Client: My target is a DUF2141 domain-containing protein from Glaciecola: MNLFQQLTLGSILVLSATAFTQAAEIQLTVSNIQVAKGSIQIAIFNSEETYNNGKAVVTKSIKVTADKLDVSFPNLIDGEYAIKLLHDENDNGRLDTNLVGMPTEGYGFSNNAGRFGPASYADANFAVVGDTPITINIR

My starting nanobody is: QVQLVESGGALVQPGGSLRLSCAASGFLFNVWAIRWYRQAPGKEREWVAGMLVDFGKLSYEDSVKGRFTISRDDARNTVYLQMNSLKPEDTAVYYCNVLKRGDYWGQGTQVTVSS

Structure prediction before any mutation:
């Protein structure tokens, strides 16, 4: 194979690299934050298995300074995702719960699921295709 | 329903180490926290350490910070408490706890720190 043919094979490899154009981003807004203290804990899952086993593909902790915050999660692959939120108001990791076993500190799930208990993946999953805005209200 | 079984409690000398295990039956999914509590004779049960499962956030009672470490092994569905630099005041029955819709408790494992 001559030198020109080797450069042609290199061009084929460059075309394979263009598959990276599918990078996606979740553009999360967290709303209805009741008290401006502590941190919002954010966990993102990319499958039912990871969601059910607590194996988040991304986690982030953001200090609360207002009743609303915006945060982006770039460099994702298009697909199904689910998000869990917890407002850890005192950063101590101890949770108080109400009579039905839900945290009395704020919480949230994608699609604003979890009205009657921890949300299933079936209720919380959403599609990510390119830049995907989503709002989750703290309960 | 989640069932929890603790093991690894023993008699150790001051300054020693132990690792407690908490084996769960069923899947530990859609839970808020996994925690360790302890109860010394004549005292109320007290919180020792906790994990916010989905967020990987760990927390410890001040008296055990730097000495105790909570961890988990998902493949074995087991939670651990590594206890180092043990002191006589660590003597207690240790309980594993899962917070889901209410509390689920194990039966406890005895740790005794004595010469």
């Amino acid at each position: 194979m001559n030198l020109f043919q080797q450069l042609t094979l290199g061009s084929i490899l460059v075309l394979s690299a263009t598959a990276f154009t599918q990078a996606a981003e979740i553009q999360l807004t967290v709303s209805n934050i009741q008290v401006a203290k502590g941190s919002i804990q954010i966990a993102i899952f990319n499958s039912e298995e990871t969601y059910n086993n607590g194996k988040a593909v991304v986690t982030k902790s953001i200090k609360v300074t207002a009743d609303k915050l915006d945060v982006s999660f770039p460099n994702l692959i298009d697909g199904e995702y689910a998000i869990k939120l917890l407002h850890d108001e005192n950063d101590n990791g101890r949770l108080d719960t109400n009579l039905v076993g839900m945290p009395t500190e704020g919480y949230g799930f994608s699609n604003n699921a979890g009205r009657f208990g921890p949300a299933s993946y079936a209720d919380a999953n959403f599609a990510v295709v390119g830049d995907t805005p989503i709002t989750i209200n703290i309960r | 329903q989640v069932q929890l079984v603790e093991s690894g409690g023993a008699l150790v000398q001051p300054g020693g180490s132990l690792r407690l295990s908490c084996a769960a039956s069923g899947f530990l999914f859609n839970v808020w926290a996994i925690r360790w509590y302890r109860q010394a004779p004549g005292k109320e049960r007290e919180w020792v350490a906790g994990m916010l499962v989905d967020f990987g956030k760990l927390s410890y009672e001040d008296s055990v910070k730097g000495r105790f470490t909570i961890s988990r092994d998902d493949a074995r569905n087991t939670v651990y408490l590594q206890m180092n630099s043990l002191k006589p005041e660590d003597t207690a029955v240790y309980y594993c706890n899962v917070l889901k819709r209410g509390d689920y408790w194990g039966q406890g494992t005895q740790v005794t720190v004595s010469s």

How does it sit?

Consultant: The structures and outcomes here are computational predictions, judged at the interface, not measurements. Numbering runs sequentially along each chain, without an antibody scheme.

In CDR2, binder Phe55 lies across target strand residues 41–43 and 84–86, while binder Asp54 forms a salt bridge with target Lys84. CDR1's Trp32 nestles among target residues including Leu95, Tyr107 and Phe109. In CDR3, Leu99 meets target Leu95 and Thr97.

Client: Does putting methionine in place of Leu28, glutamate in place of Asp54 and alanine in place of Ser59 hurt the nanobody's binding?

Consultant: Yes, it hurts predicted binding. Glutamate keeps the salt bridge, but alanine cannot make serine's hydrogen bond to the target's Asn92 backbone, and methionine loses a faint contact with target Asn52. No single mutation can be blamed.

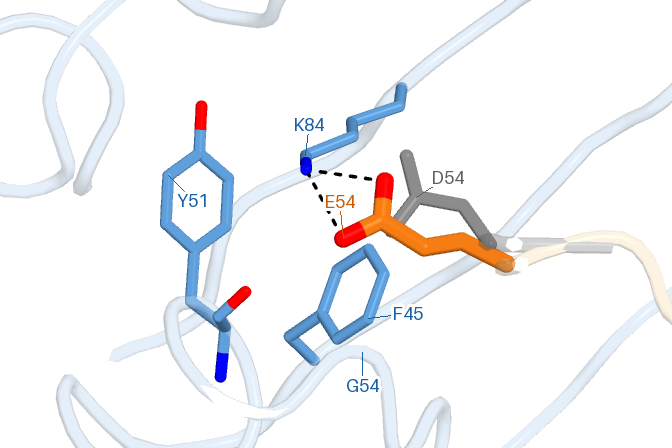
Glutamate (orange) in place of binder Asp54 (gray), with target Phe45, Gly54 and Lys84 in blue. These views use one predicted model apiece and draw its polar contacts as dashes; the discussion ignores those that don't recur across predictions.

Client: Claim: the variant with phenylalanine in place of Leu99, proline in place of Lys100 and serine in place of Arg101 beats the parent. Agree or disagree?

Consultant: Disagree; it is predicted to bind worse. Position 99 loses target Thr97, and arginine's hydrogen bond to the target's Phe116 backbone disappears. Binder Lys57 also loses its salt bridges to target Asp88 and Asp91.

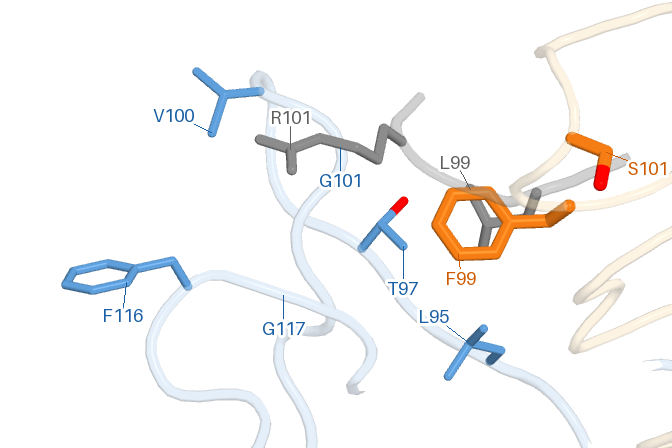
Phenylalanine in place of Leu99 and serine in place of Arg101, with target Leu95, Thr97 and Phe116.

Client: Would lysine in place of Phe29 help or hurt?

Consultant: Help, by prediction, so this variant becomes the parent. Either side chain rests against target Asn52, but binder Asn30 now forms a backbone hydrogen bond with that residue. This may outweigh losing the links to target Asp88 and Asn92 and having binder Arg72 near the like-charged target Lys55.

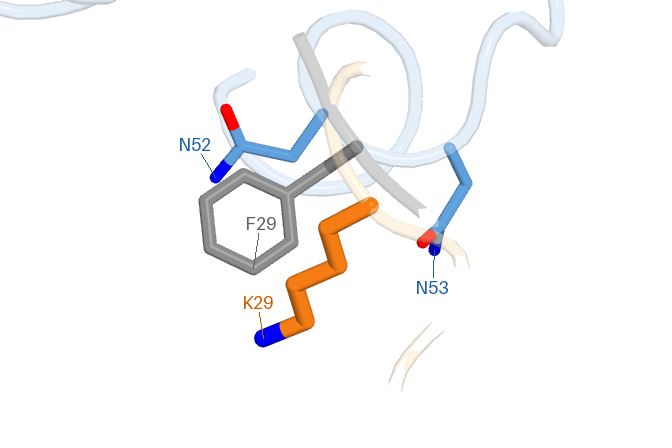
Lysine in place of Phe29, with target Asn52 and Asn53.

Client: Does arginine in place of Lys100 hurt binding?

Consultant: No, predicted binding is essentially unchanged, so the parent stays. Both side chains are positive, and both only graze target Gly101.

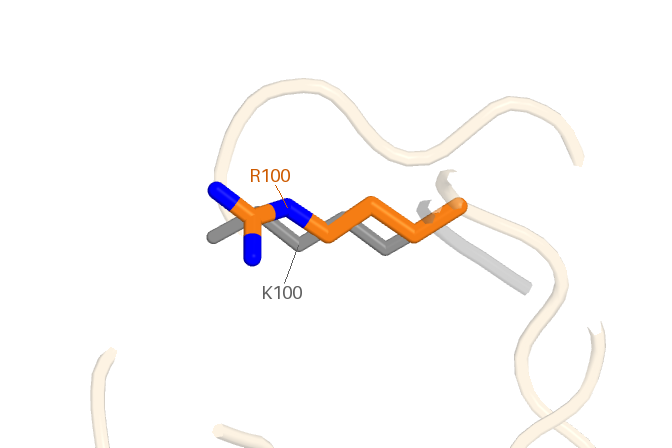
Arginine in place of Lys100, with no target residue near enough to draw.

Client: Claim: methionine in place of Asp54 makes a better binder. Agree or disagree?

Consultant: Disagree; predicted binding is far worse. Aspartate lies against target Phe45 and pairs with target Lys84, whose charge methionine cannot balance. That is a plausible cause, though the variant has no reliable pose to inspect.

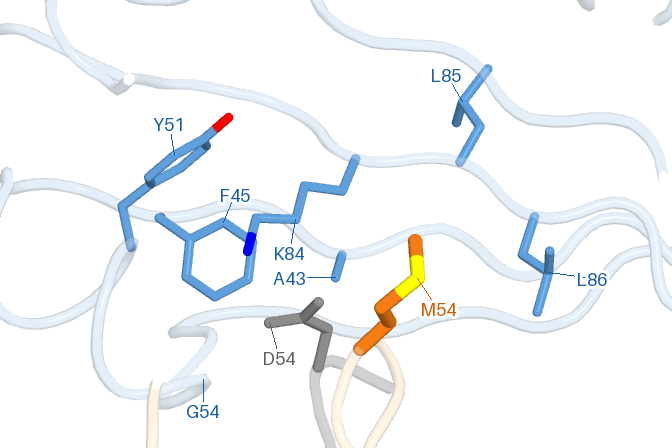
Methionine in place of Asp54, overlaid on the parent's pose, with target Phe45 and Lys84.

Client: Would isoleucine in place of Leu58, tyrosine in place of Lys100 and glycine in place of Arg101 help or hurt?

Consultant: Hurt, the prediction says. These positions touch the target lightly at most, before and after, so the contacts don't explain it. Glycine might make CDR3 floppier.

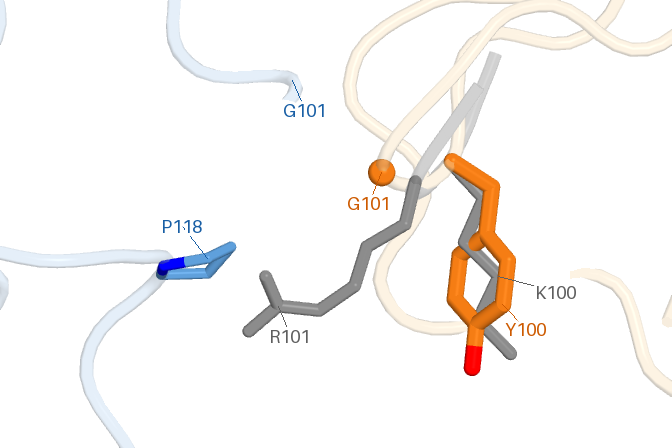
Glycine in place of Arg101 and tyrosine in place of Lys100, with target Gly101 and Pro118.

Client: Does methionine in place of Ile34 hurt binding?

Consultant: No, modelled binding is about the same. Neither hydrophobic side chain keeps contact with the target, and the parent retains isoleucine.

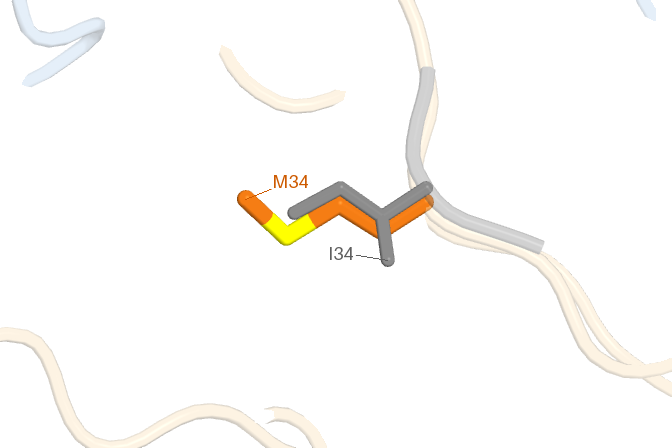
Methionine in place of Ile34, with no target residue close enough to show.

Client: Claim: asparagine in place of Lys29, serine in place of Asp54 and isoleucine in place of Phe55 improve on the parent. Agree?

Consultant: Disagree; the variant is expected to bind far worse and cannot be placed with confidence. It removes both the charge facing target Lys84 and the ring covering the target's strands. Either could matter, as could the mutation at 29.

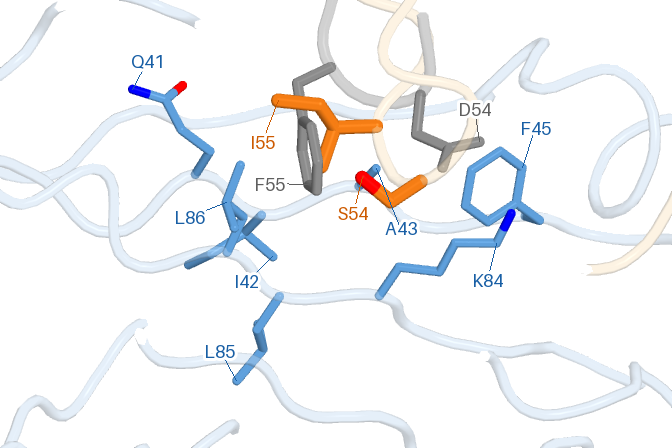
Isoleucine in place of Phe55 and serine in place of Asp54, with target Gln41, Phe45, Lys84 and Leu86.

Client: Would leucine in place of Phe55 help or hurt on its own?

Consultant: Hurt, with a large predicted loss and no dependable pose. Leucine is still hydrophobic, so the target surface around Ala43 and Leu86 seems to need the breadth and flatness of phenylalanine's ring.

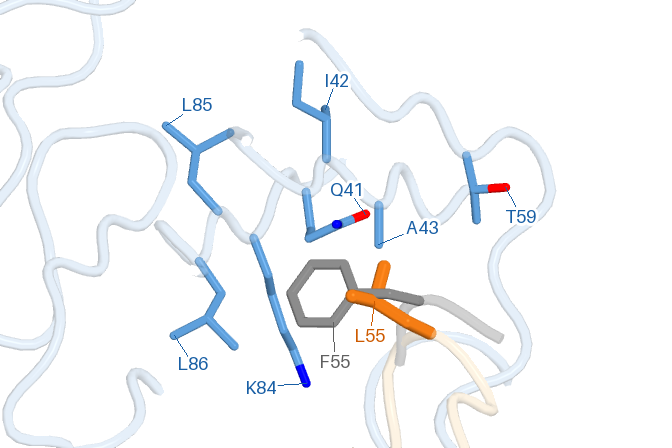
Leucine in place of Phe55, with target Gln41, Ala43, Lys84 and Leu86.

Client: Does phenylalanine in place of Leu99 hurt by itself?

Consultant: No, computed binding is essentially unchanged, and the parent stands. The ring keeps target Leu95 and Thr97 and adds target Gly101, without evident benefit. The earlier loss with this mutation may therefore owe more to the accompanying proline and serine.

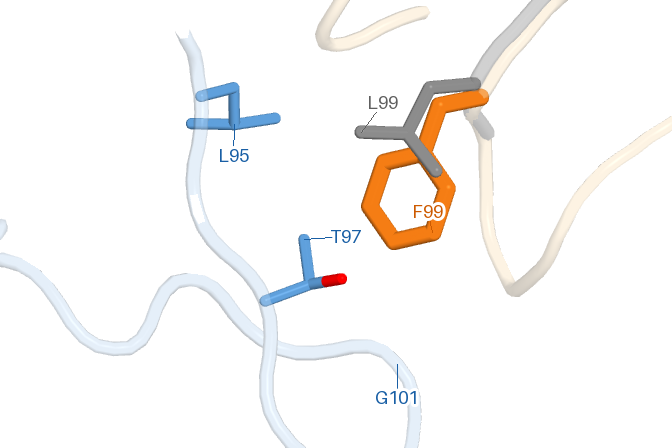
Phenylalanine in place of Leu99, with target Leu95, Thr97 and Gly101.

Client: Claim: serine in place of Asp54, leucine in place of Phe55 and asparagine in place of Gly102 give a better binder. Agree or disagree?

Consultant: Disagree; predicted binding is far worse, and the pose is uncertain. Leucine at 55 is already damaging alone, and serine cannot form the salt bridge to target Lys84. Asparagine's part is unknown.

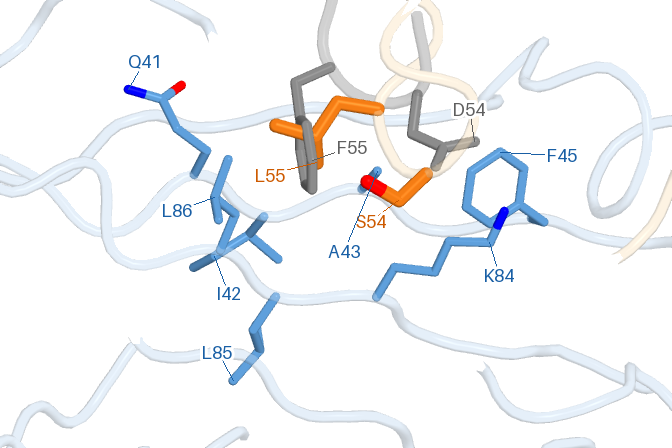
Leucine in place of Phe55 and serine in place of Asp54, with target Ala43, Phe45, Lys84 and Leu86.

Client: Would lysine in place of Arg35, arginine in place of Leu99 and serine in place of Gly102 help or hurt?

Consultant: Hurt, as modelled. Lysine gains a hydrogen bond to the target's Leu95 backbone, but position 99 stops packing against that leucine, and position 102 no longer brushes target Gly101. Perhaps the new polar contact cannot repay the lost hydrophobic one.

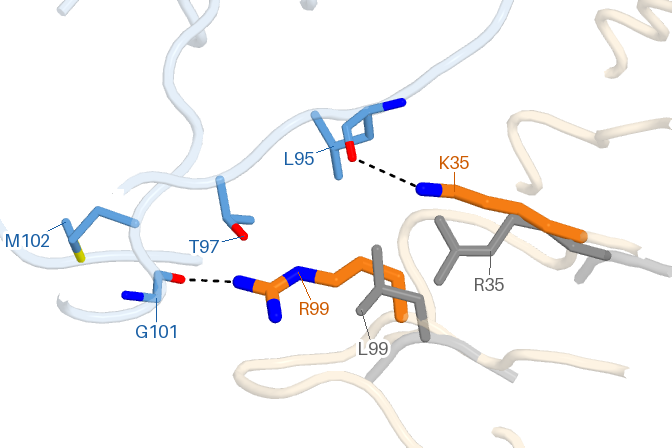
Arginine in place of Leu99 and lysine in place of Arg35, with target Leu95, Thr97 and Gly101.

Client: Do leucine in place of Ile34, lysine in place of Arg101 and asparagine in place of Asp103 hurt binding?

Consultant: No, predicted binding is about equal, so none is kept. Lysine settles more firmly against target Pro118, asparagine skims target Asp96, and position 34 stays out of contact.

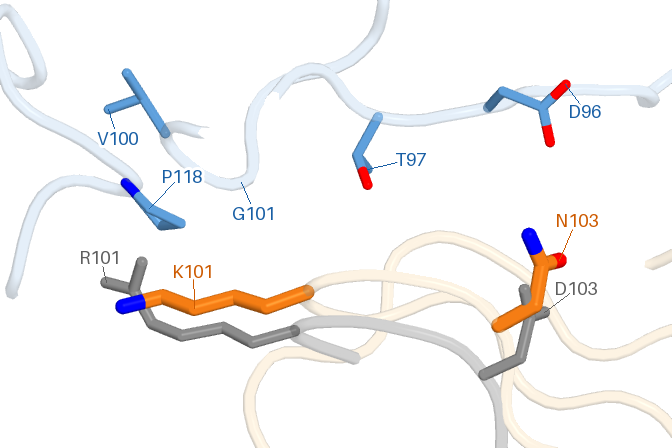
Lysine in place of Arg101 and asparagine in place of Asp103, with target Asp96 and Pro118.

Client: Claim: the variant with glycine in place of Lys29, alanine in place of Asp54 and isoleucine in place of Leu99 beats the parent. Agree?

Consultant: Disagree; it is predicted to bind far worse. Alanine still touches target Lys84 but loses the salt bridge and target Phe45. Glycine scarcely reaches target Asn52, isoleucine loses target Leu95, and binder Asp74 no longer pairs with target Lys55. All may contribute.

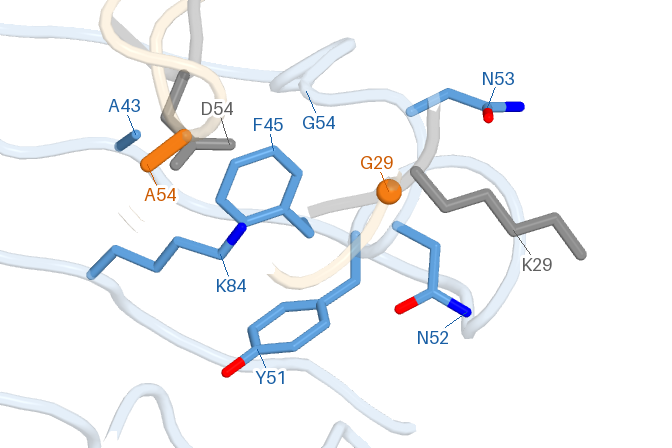
Alanine in place of Asp54 and glycine in place of Lys29, with target Phe45, Asn52 and Lys84.

Client: Would asparagine in place of Leu99, arginine in place of Lys100 and phenylalanine in place of Arg101 help or hurt?

Consultant: Help, by a large predicted margin, making this the parent. Where binder Arg101 only grazes target Pro118, phenylalanine lies against target Met102, Pro103, Tyr107, Gly117 and Pro118, a largely nonpolar patch suited to a ring. Asparagine keeps target Leu95 and hydrogen-bonds to the target's Gly101 backbone, while binder Arg35 gains a hydrogen bond to target Thr97. Arginine at 100 is neutral alone, which points to the other two mutations without separating them.

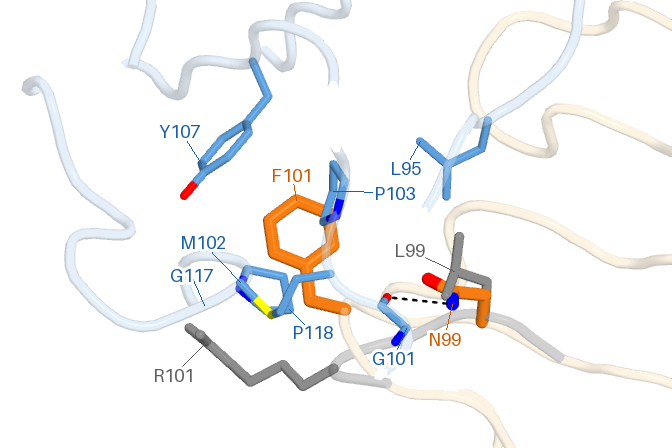
Phenylalanine in place of Arg101 and asparagine in place of Leu99, with the old binder overlaid on the new pose beside target Leu95, Gly101, Met102, Tyr107 and Pro118.

Client: Which design is best overall?

Consultant: That variant, which has a confidently modelled interface and is predicted to bind far better than the start. It carries Lys29, Asn99, Arg100 and Phe101: QVQLVESGGALVQPGGSLRLSCAASGFLKNVWAIRWYRQAPGKEREWVAGMLVDFGKLSYEDSVKGRFTISRDDARNTVYLQMNSLKPEDTAVYYCNVNRFGDYWGQGTQVTVSS

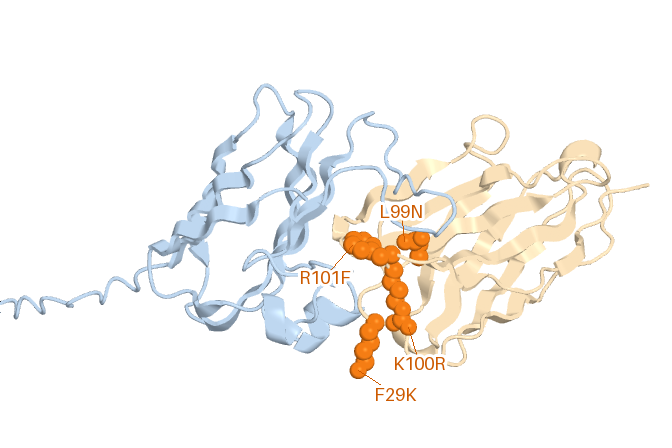
The final complex, with the target pale blue, the binder pale orange and side chains that differ from the start as orange spheres.

Client: What does this target want from a binder?

Consultant: The predictions favor a CDR2 with phenylalanine at 55, spread over the target's strands, and aspartate at 54, paired with target Lys84. In CDR3 they favor an aromatic ring at 101, against the target's Met102 and Pro118 patch, together with asparagine at 99, which touches target Leu95 and bonds to the nearby backbone. In CDR1, lysine is preferred to phenylalanine at 29, and Trp32 packs broadly, though no variant tests it.

They argue against an aliphatic residue at binder position 55. Every variant lacking the negative charge at 54 also fares far worse, and those that lose target Leu95 from position 99 decline too, though always alongside other mutations. Conservative swaps at binder positions 34 and 100 make little predicted difference.